The target was a phage ABA sandwich domain-containing protein from Planctomycetota: MSLAFAIDQLYASGWEAIEPKDCQWFDDGRAFPSVHRVSEEFHIAGYTLVIKSVQLFDCYRAEWHDENGVATGAVVGSSECEAAVYALAQLRRNV

The starting design was a 91-residue minibinder: RKKAKKAKYRAHIVPPPGEENAYIIDLELEFDGERYSLTVYIPASPPGSLTVERVEVAEDDDDDNEAFATITITNDKGNTLELTVPFRRKR

Here is the predicted structure of the unmutated complex.
């Protein structure tokens, strides 16, 4: 599972676990946000995050829409958590 | 969102270090006379080669410096997956 890659990307975007609410801990001791926490951070930034399975690729696609319902980004991960973390990293890189 | 336009691109697809069931796609794309490097991650999928079939770029209606690359990926069974990566235009 490539969760480590998603966490690397999230921290590279400047994300910090200052408030550990709704966070999980990776094997290397780094905190990372749960899907719920990621969804809240997207909402605060003015987006709605939707995660759906993509059966033909055995993955999860995280897509986010702006306040007008326009899809602004879409990334994939091997789990809902991985996809969510990677999506948040992408959002922060563009903000 | 403004109308999407095709972009010229080169894709290099490799597994990430220590990850045998995932792919990193390094895209070099050219849009409107400017060059960009984007990285796309594809997690584990059924065995087979992946190909970047198409890259299209659309600009944001409200912020001319905000753009979105839509990347269409095809596996060797002909299934497609579309990803969208936001990036900022160069000045």
């Amino acid at each position: 599972m490539s969760l480590a890659f998603a966490i690397d990307q999230l921290y590279a975007s400047g994300w910090e676990a200052i408030e550990p609410k709704d966070c999980q801990w990776f094997d290397d001791g780094r905190a990372f946000p749960s899907v719920h926490r990621v969804s809240e951070e997207f909402h605060i930034a003015g987006y709605t995050l939707v995660i759906k399975s993509v059966q033909l690729f055995d993955c999860y696609r995280a897509e986010w829409h702006d306040e007008n319902g326009v899809a602004t980004g879409a990334v994939v991960g091997s789990s809902e958590c991985e996809a969510a973390v990677y999506a948040l990293a992408q959002l922060r890189r563009n903000v | 969102r403004k109308k999407a336009k095709k972009a010229k691109y080169r894709a290099h697809i490799v597994p990430p270090p220590g990850e045998e069931n995932a792919y990193i796609i390094d895209l070099e794309l050219e849009f409107d006379g400017e060059r960009y490097s984007l990285t796309v991650y594809i997690p584990a999928s059924p065995p087979g080669s992946l190909t970047v079939e198409r890259v299209e770029v659309a600009e944001d209606d409200d912020d001319d410096n905000e753009a979105f690359a839509t990347i269409t990926i095809t596996n060797d069974k002909g299934n497609t997956l579309e990803l969208t990566v936001p990036f900022r235009r160069k000045r």

Let's begin with the site. The binder's sixth strand lay along target strand residues T72 to V76, pairing backbones at A74. Nearby, the target offered a hydrophobic patch at L56 and F57, and helical surfaces bearing F5, Y86 and N94. Every structure and binding change I'll describe was computed, with nothing measured in the lab. Each mutant was made from the best design up to then, which I'll call the working design.

## Mutant 1: V40A

The prediction was that V40A may weaken binding. This third-strand valine had only grazed target Y86, and alanine made no lasting contact. So small a loss did not readily explain the result.

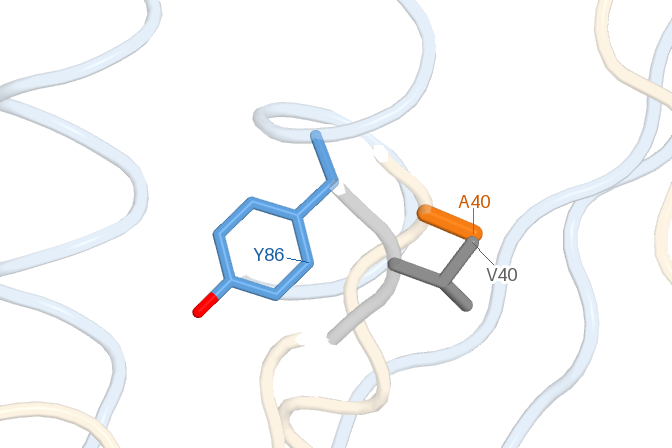
V40A near target Y86, with the old side chain gray, the new one orange and the target blue. Only one of the repeated predictions is pictured each time, with dashes for its possible hydrogen bonds; some don't hold up in repeat predictions, and the text doesn't count them.

## Mutant 2: L81Y

L81Y was likely a major setback. The sixth-strand leucine had nestled against target F57 and V76, whereas the mutant could not be placed reliably. Tyrosine may have been too bulky or polar for that spot.

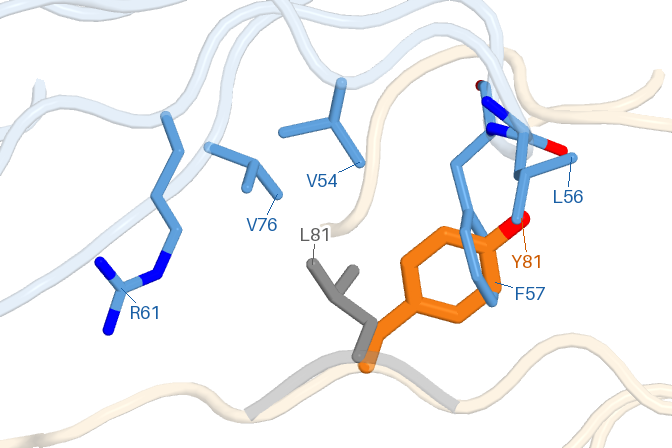
L81Y, overlaid on the earlier pose, among target F57, R61 and V76.

## Mutant 3: E19M, T39D, L81Y

If tested, E19M with T39D and L81Y should come out far behind the working design. Binder E19 had brushed target M1 and S2, and binder T39 had brushed target Y86. No dependable complex emerged, but L81Y alone had already been enough for that.

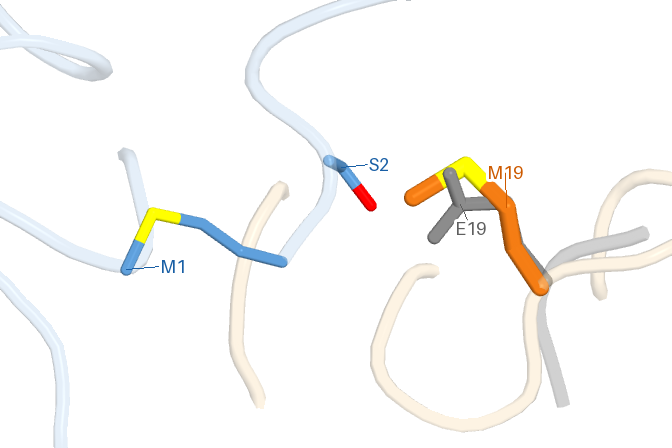
E19M, overlaid on the earlier pose, beside target M1 and S2.

## Mutant 4: P86R

P86R was evaluated for binding, and the computed verdict was unfavorable. Farther along the sixth strand, proline had rested on target W64 and N94. Arginine traded that packing for a hydrogen bond to target Y47, apparently a poor exchange in this design.

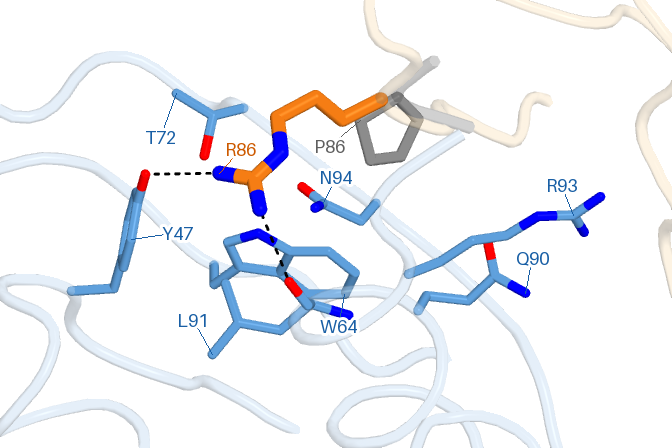
P86R among target Y47, W64 and N94.

## Mutant 5: N79T, L83A, T84L

Together, N79T, L83A and T84L were predicted to make a much weaker binder. The original sixth-strand residues had covered target L56, F57 and G73 through V76; afterward, the binding mode was uncertain. Shortening binder L83 plausibly cost hydrophobic contact, though I couldn't separate the three effects.

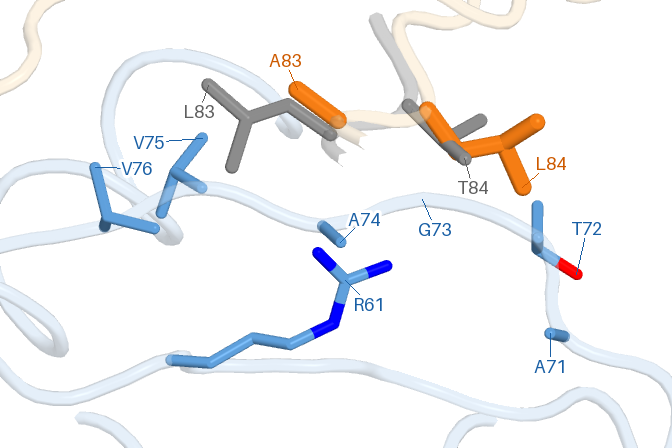
T84L and L83A along target A71 to V76.

## Mutant 6: T84M

T84M was likely an improvement. Threonine had packed against target G73 and made a backbone hydrogen bond to A74. Methionine kept that bond and spread across target A71 through A74, suggesting that a long, flexible side chain could cover more of the strand. T84M entered the working design.

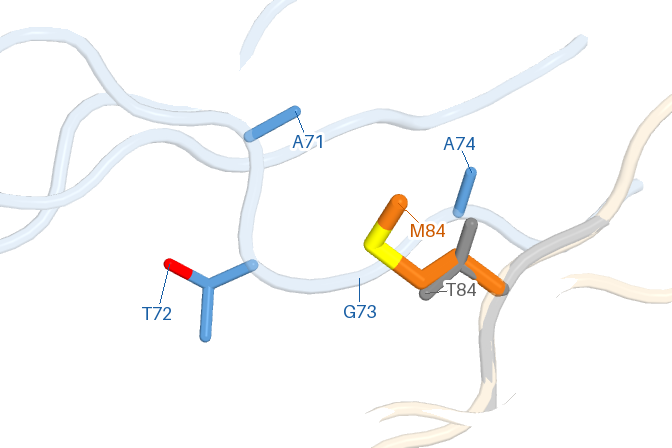
T84M beside target A71, T72, G73 and A74.

## Mutant 7: L81K

In a test, L81K should trail the working design badly. Leucine's packing against target F57 and V76 gave way to an unreliable complex. Burying a charge is costly, and with tyrosine also faring poorly, this position seemed to need a moderately sized, nonpolar residue.

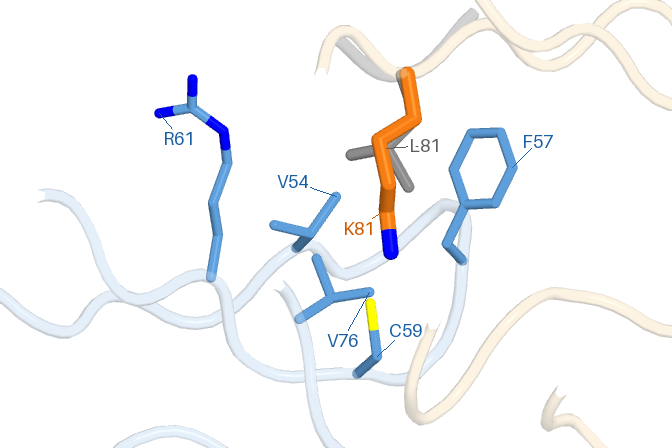
L81K, overlaid on the earlier pose, near target F57, R61 and V76.

## Mutant 8: P86R

P86R was evaluated again, now alongside binder M84, and the prediction was neutral. Arginine kept target N94 but lost W64, while binder S45 gained a hydrogen bond to target D58, perhaps compensating. A replacement's effect could evidently depend on its surroundings. The working design kept proline.

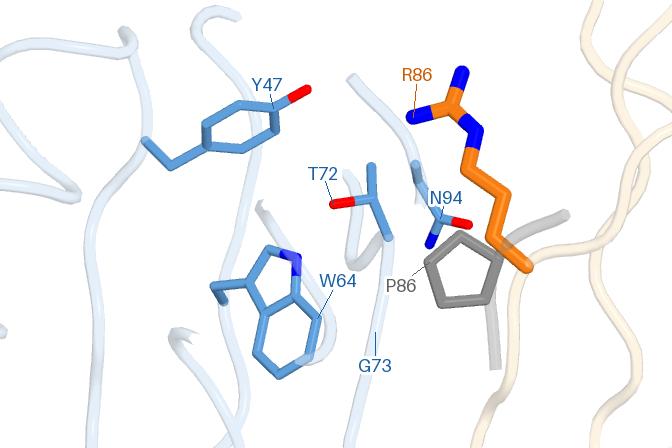
P86R near target W64, T72 and N94.

## Mutant 9: E19A

E19A was expected to leave the binder about equally potent. In the working design, this loop glutamate had hydrogen-bonded to the backbone of target M1 and S2, and alanine let go. Bonds to a chain end may be worth little when water competes for them. The replacement was not kept.

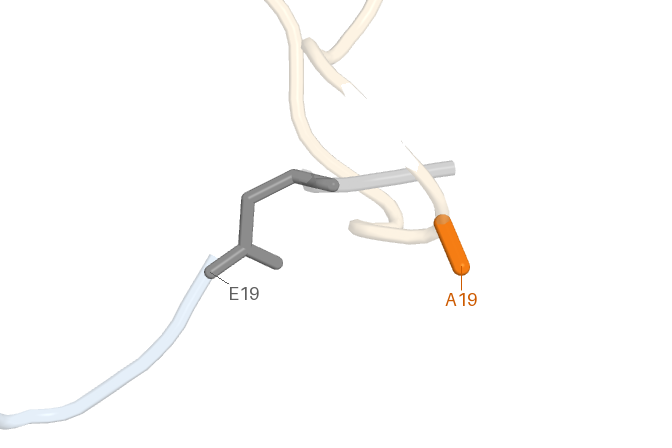
E19A, with the old binder overlaid on the new pose and no target residue close enough to draw.

## Mutant 10: R1S, A22V, F68Y

The trio R1S, A22V and F68Y was likely a step forward. Serine gave up arginine's hydrogen bond to the backbone of target A71. Valine, on the second strand, reached target S2 and F5, where alanine had made no stable contact. Tyrosine lay against target T72, as phenylalanine had.

Meanwhile, binder Y41 lost its backbone hydrogen bond to target Y86 but gained a bond and packing with Q9, and binder P86 picked up target Q90. The valine's added packing was a tempting explanation, but no mutant isolated it. All three were carried forward.

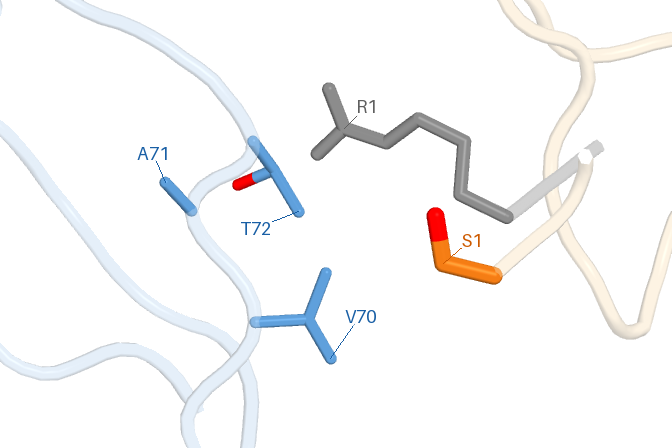
R1S near target V70, A71 and T72.

## Mutant 11: P86I

If tested, P86I should fall behind the working design. Proline had touched target Q90 and N94, and isoleucine retained only N94. Proline's compact ring may have fitted better, although arginine had once been tolerated here.

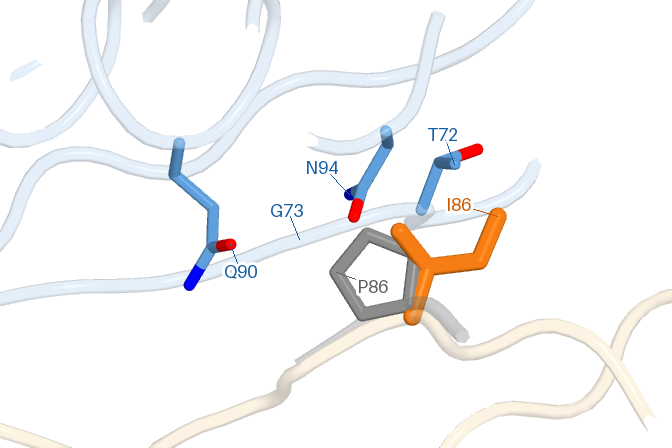
P86I beside target Q90 and N94.

## Mutant 12: N21K, Y41L, N79W

N21K, Y41L and N79W were assessed together, and the forecast was strongly unfavorable. Binder N21 had only skimmed the target's first two residues, but binder Y41 had engaged target F5, Q9 and Y86, and binder N79 had met target L56 and F57. The mutant found no convincing arrangement. Losing tyrosine's ring and hydroxyl, or crowding in tryptophan, could have been responsible.

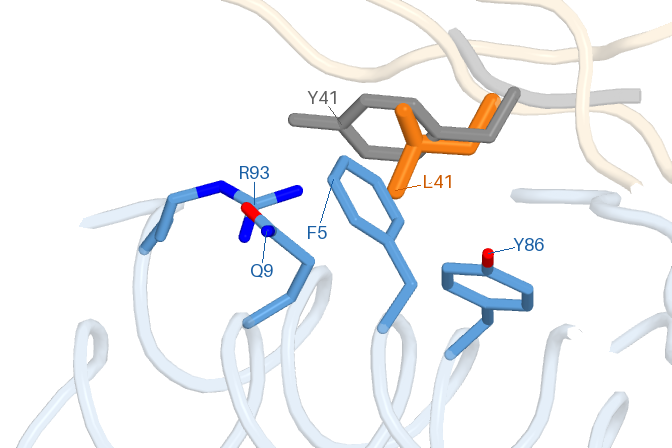
Y41L, overlaid on the earlier pose, among target F5, Q9 and Y86.

## Mutant 13: L83F

By prediction, L83F made the binder far less potent. Leucine had sat against target V75 and V76, and with phenylalanine the placement became doubtful. Both residues are hydrophobic, so I'd suspect shape: a rigid ring may not have fitted where the strands met.

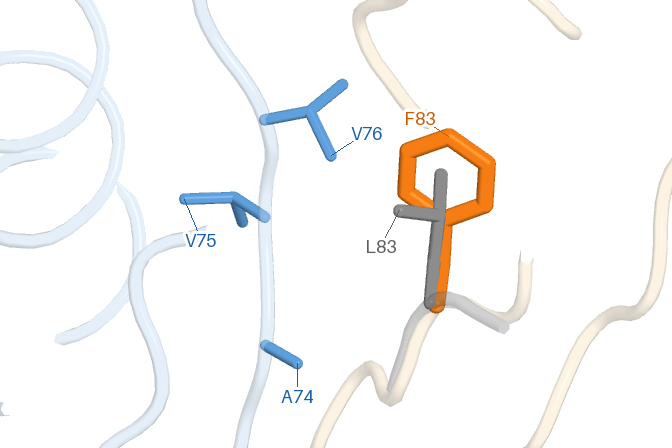
L83F against target A74, V75 and V76.

## Mutant 14: P16S, N75D, V85G

P16S, N75D and V85G were likely a large step backward. The original residues had contacted target F5, F57 and, faintly, Q90, respectively, and the mutant gave no trustworthy complex. A looser loop, a charge beside an aromatic ring, or a strand destabilized by glycine might each have contributed.

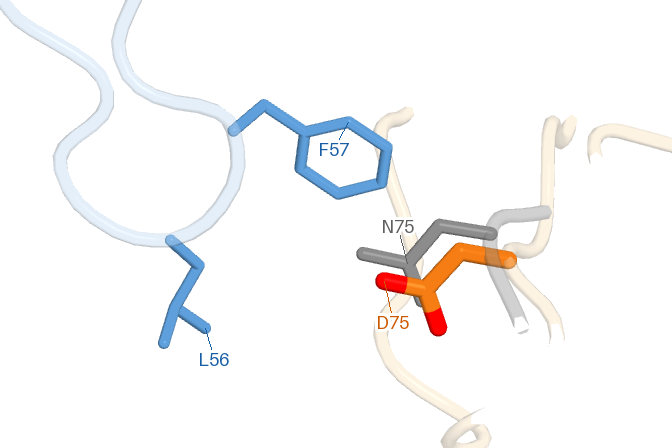
N75D beside target L56 and F57.

## Mutant 15: R88L

Put to a test, R88L should finish level with the working design. Arginine had scarcely reached target N94, and leucine made no consistent contact, so there was probably little to lose at this edge. Arginine stayed.

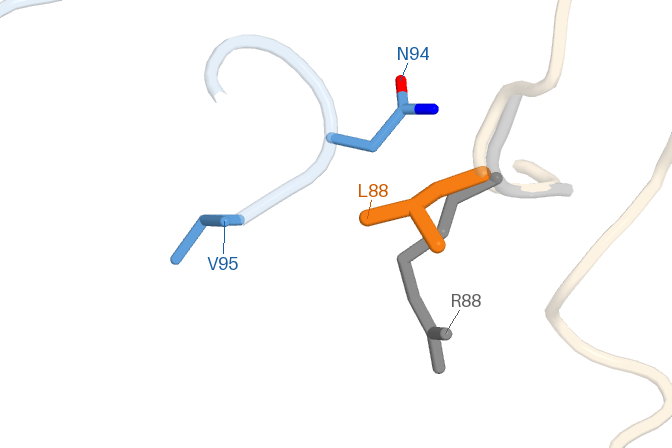
R88L near target N94 and V95.

## Mutant 16: S45P

S45P was evaluated, and the predicted effect on binding was favorable. Serine had lightly touched target F57 and D58. Proline held no contact of its own, yet binder P43 gained packing against target C59. Perhaps a stiffer loop seated that neighbor better. S45P joined the working design.

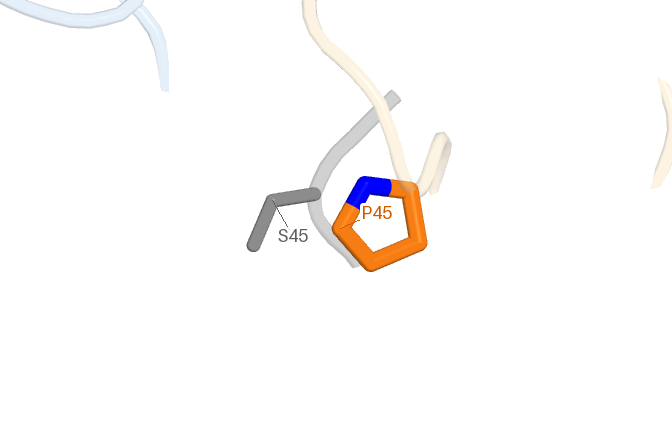
S45P, with no target residue close enough to draw.

## Mutant 17: E20P, P43G, N75K

E20P, P43G and N75K were expected to weaken binding sharply. Binder position 20 lost its contact with target F5 and its like-charge encounter with D8, but binder E19 took up both. Lysine still met target F57, as asparagine had. Glycine, however, surrendered proline's packing against target C59 and V76 through S78, the most visible loss.

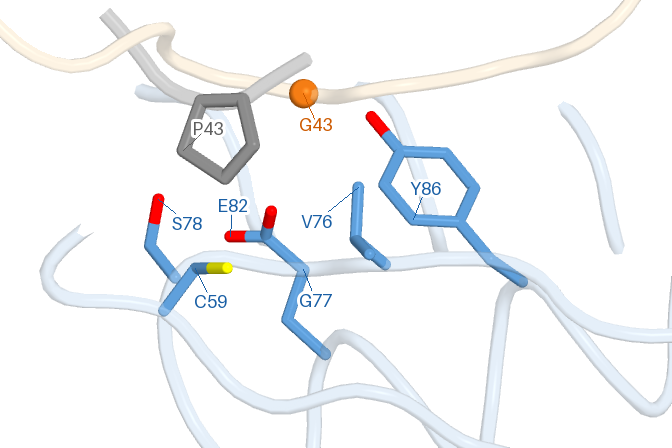
P43G near target C59, V76, G77 and S78.

## Mutant 18: P43G

P43G alone was likely a setback. Proline's third-strand packing dwindled to glancing contact with target V76, E82 and Y86. Binder Y41 also lost target F5 and its bond to Q9, and binder L81 lost target V76. The proline therefore seemed to hold other contacts in place, and probably accounted for part of the preceding, larger drop.

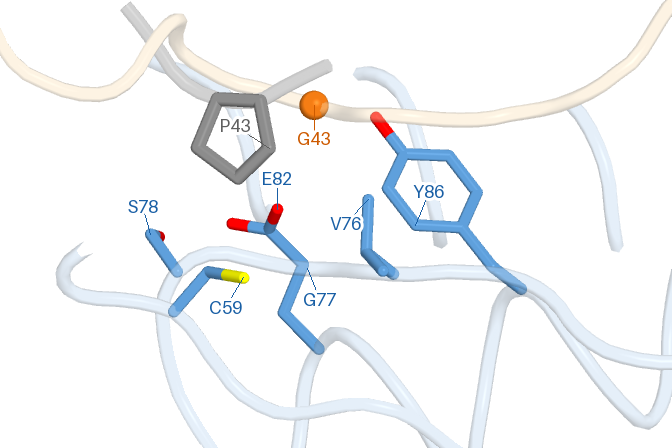
P43G alone, among target C59, V76, E82 and Y86.

## What the predictions favored

The best design overall was mutant 16, which carried R1S, A22V, S45P, F68Y and T84M. Its interface was confidently modelled, and it was predicted to bind far better than the starting design.

Its sequence was: SKKAKKAKYRAHIVPPPGEENVYIIDLELEFDGERYSLTVYIPAPPPGSLTVERVEVAEDDDDDNEAYATITITNDKGNTLELMVPFRRKR

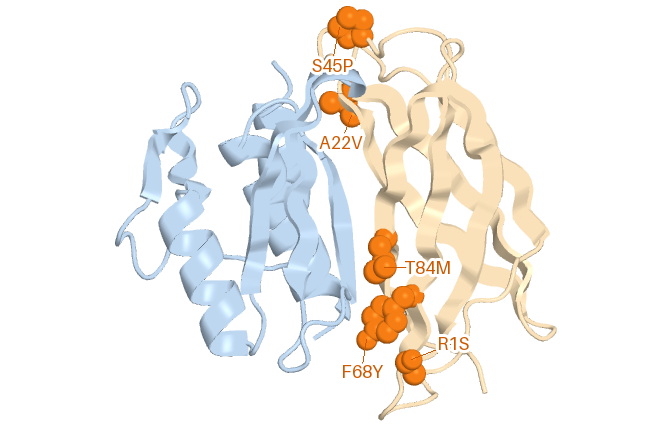
The final complex, with the target pale blue, the binder pale orange and side chains changed from the start as orange spheres.

So what did this target want? The predictions favored a binder strand paired with target A74, with leucines at binder positions 81 and 83 against target F57, V75 and V76, and a flexible methionine at binder position 84. They favored binder prolines at 43 and 86 for packing, and at 45, possibly for loop rigidity. Facing target F5, Q9 and Y86, the preferred design offered an aromatic hydrogen-bonding residue, Y41, with the small hydrophobic V22 also on F5, though neither was changed alone.

The predictions argued against aromatic or charged replacements like those tried at binder position 81, phenylalanine at 83, glycine at 43, alanine at 40 and isoleucine at 86. Replacements at the peripheral positions 19 and 88 changed little, while at the center, shape appeared to matter as much as hydrophobicity.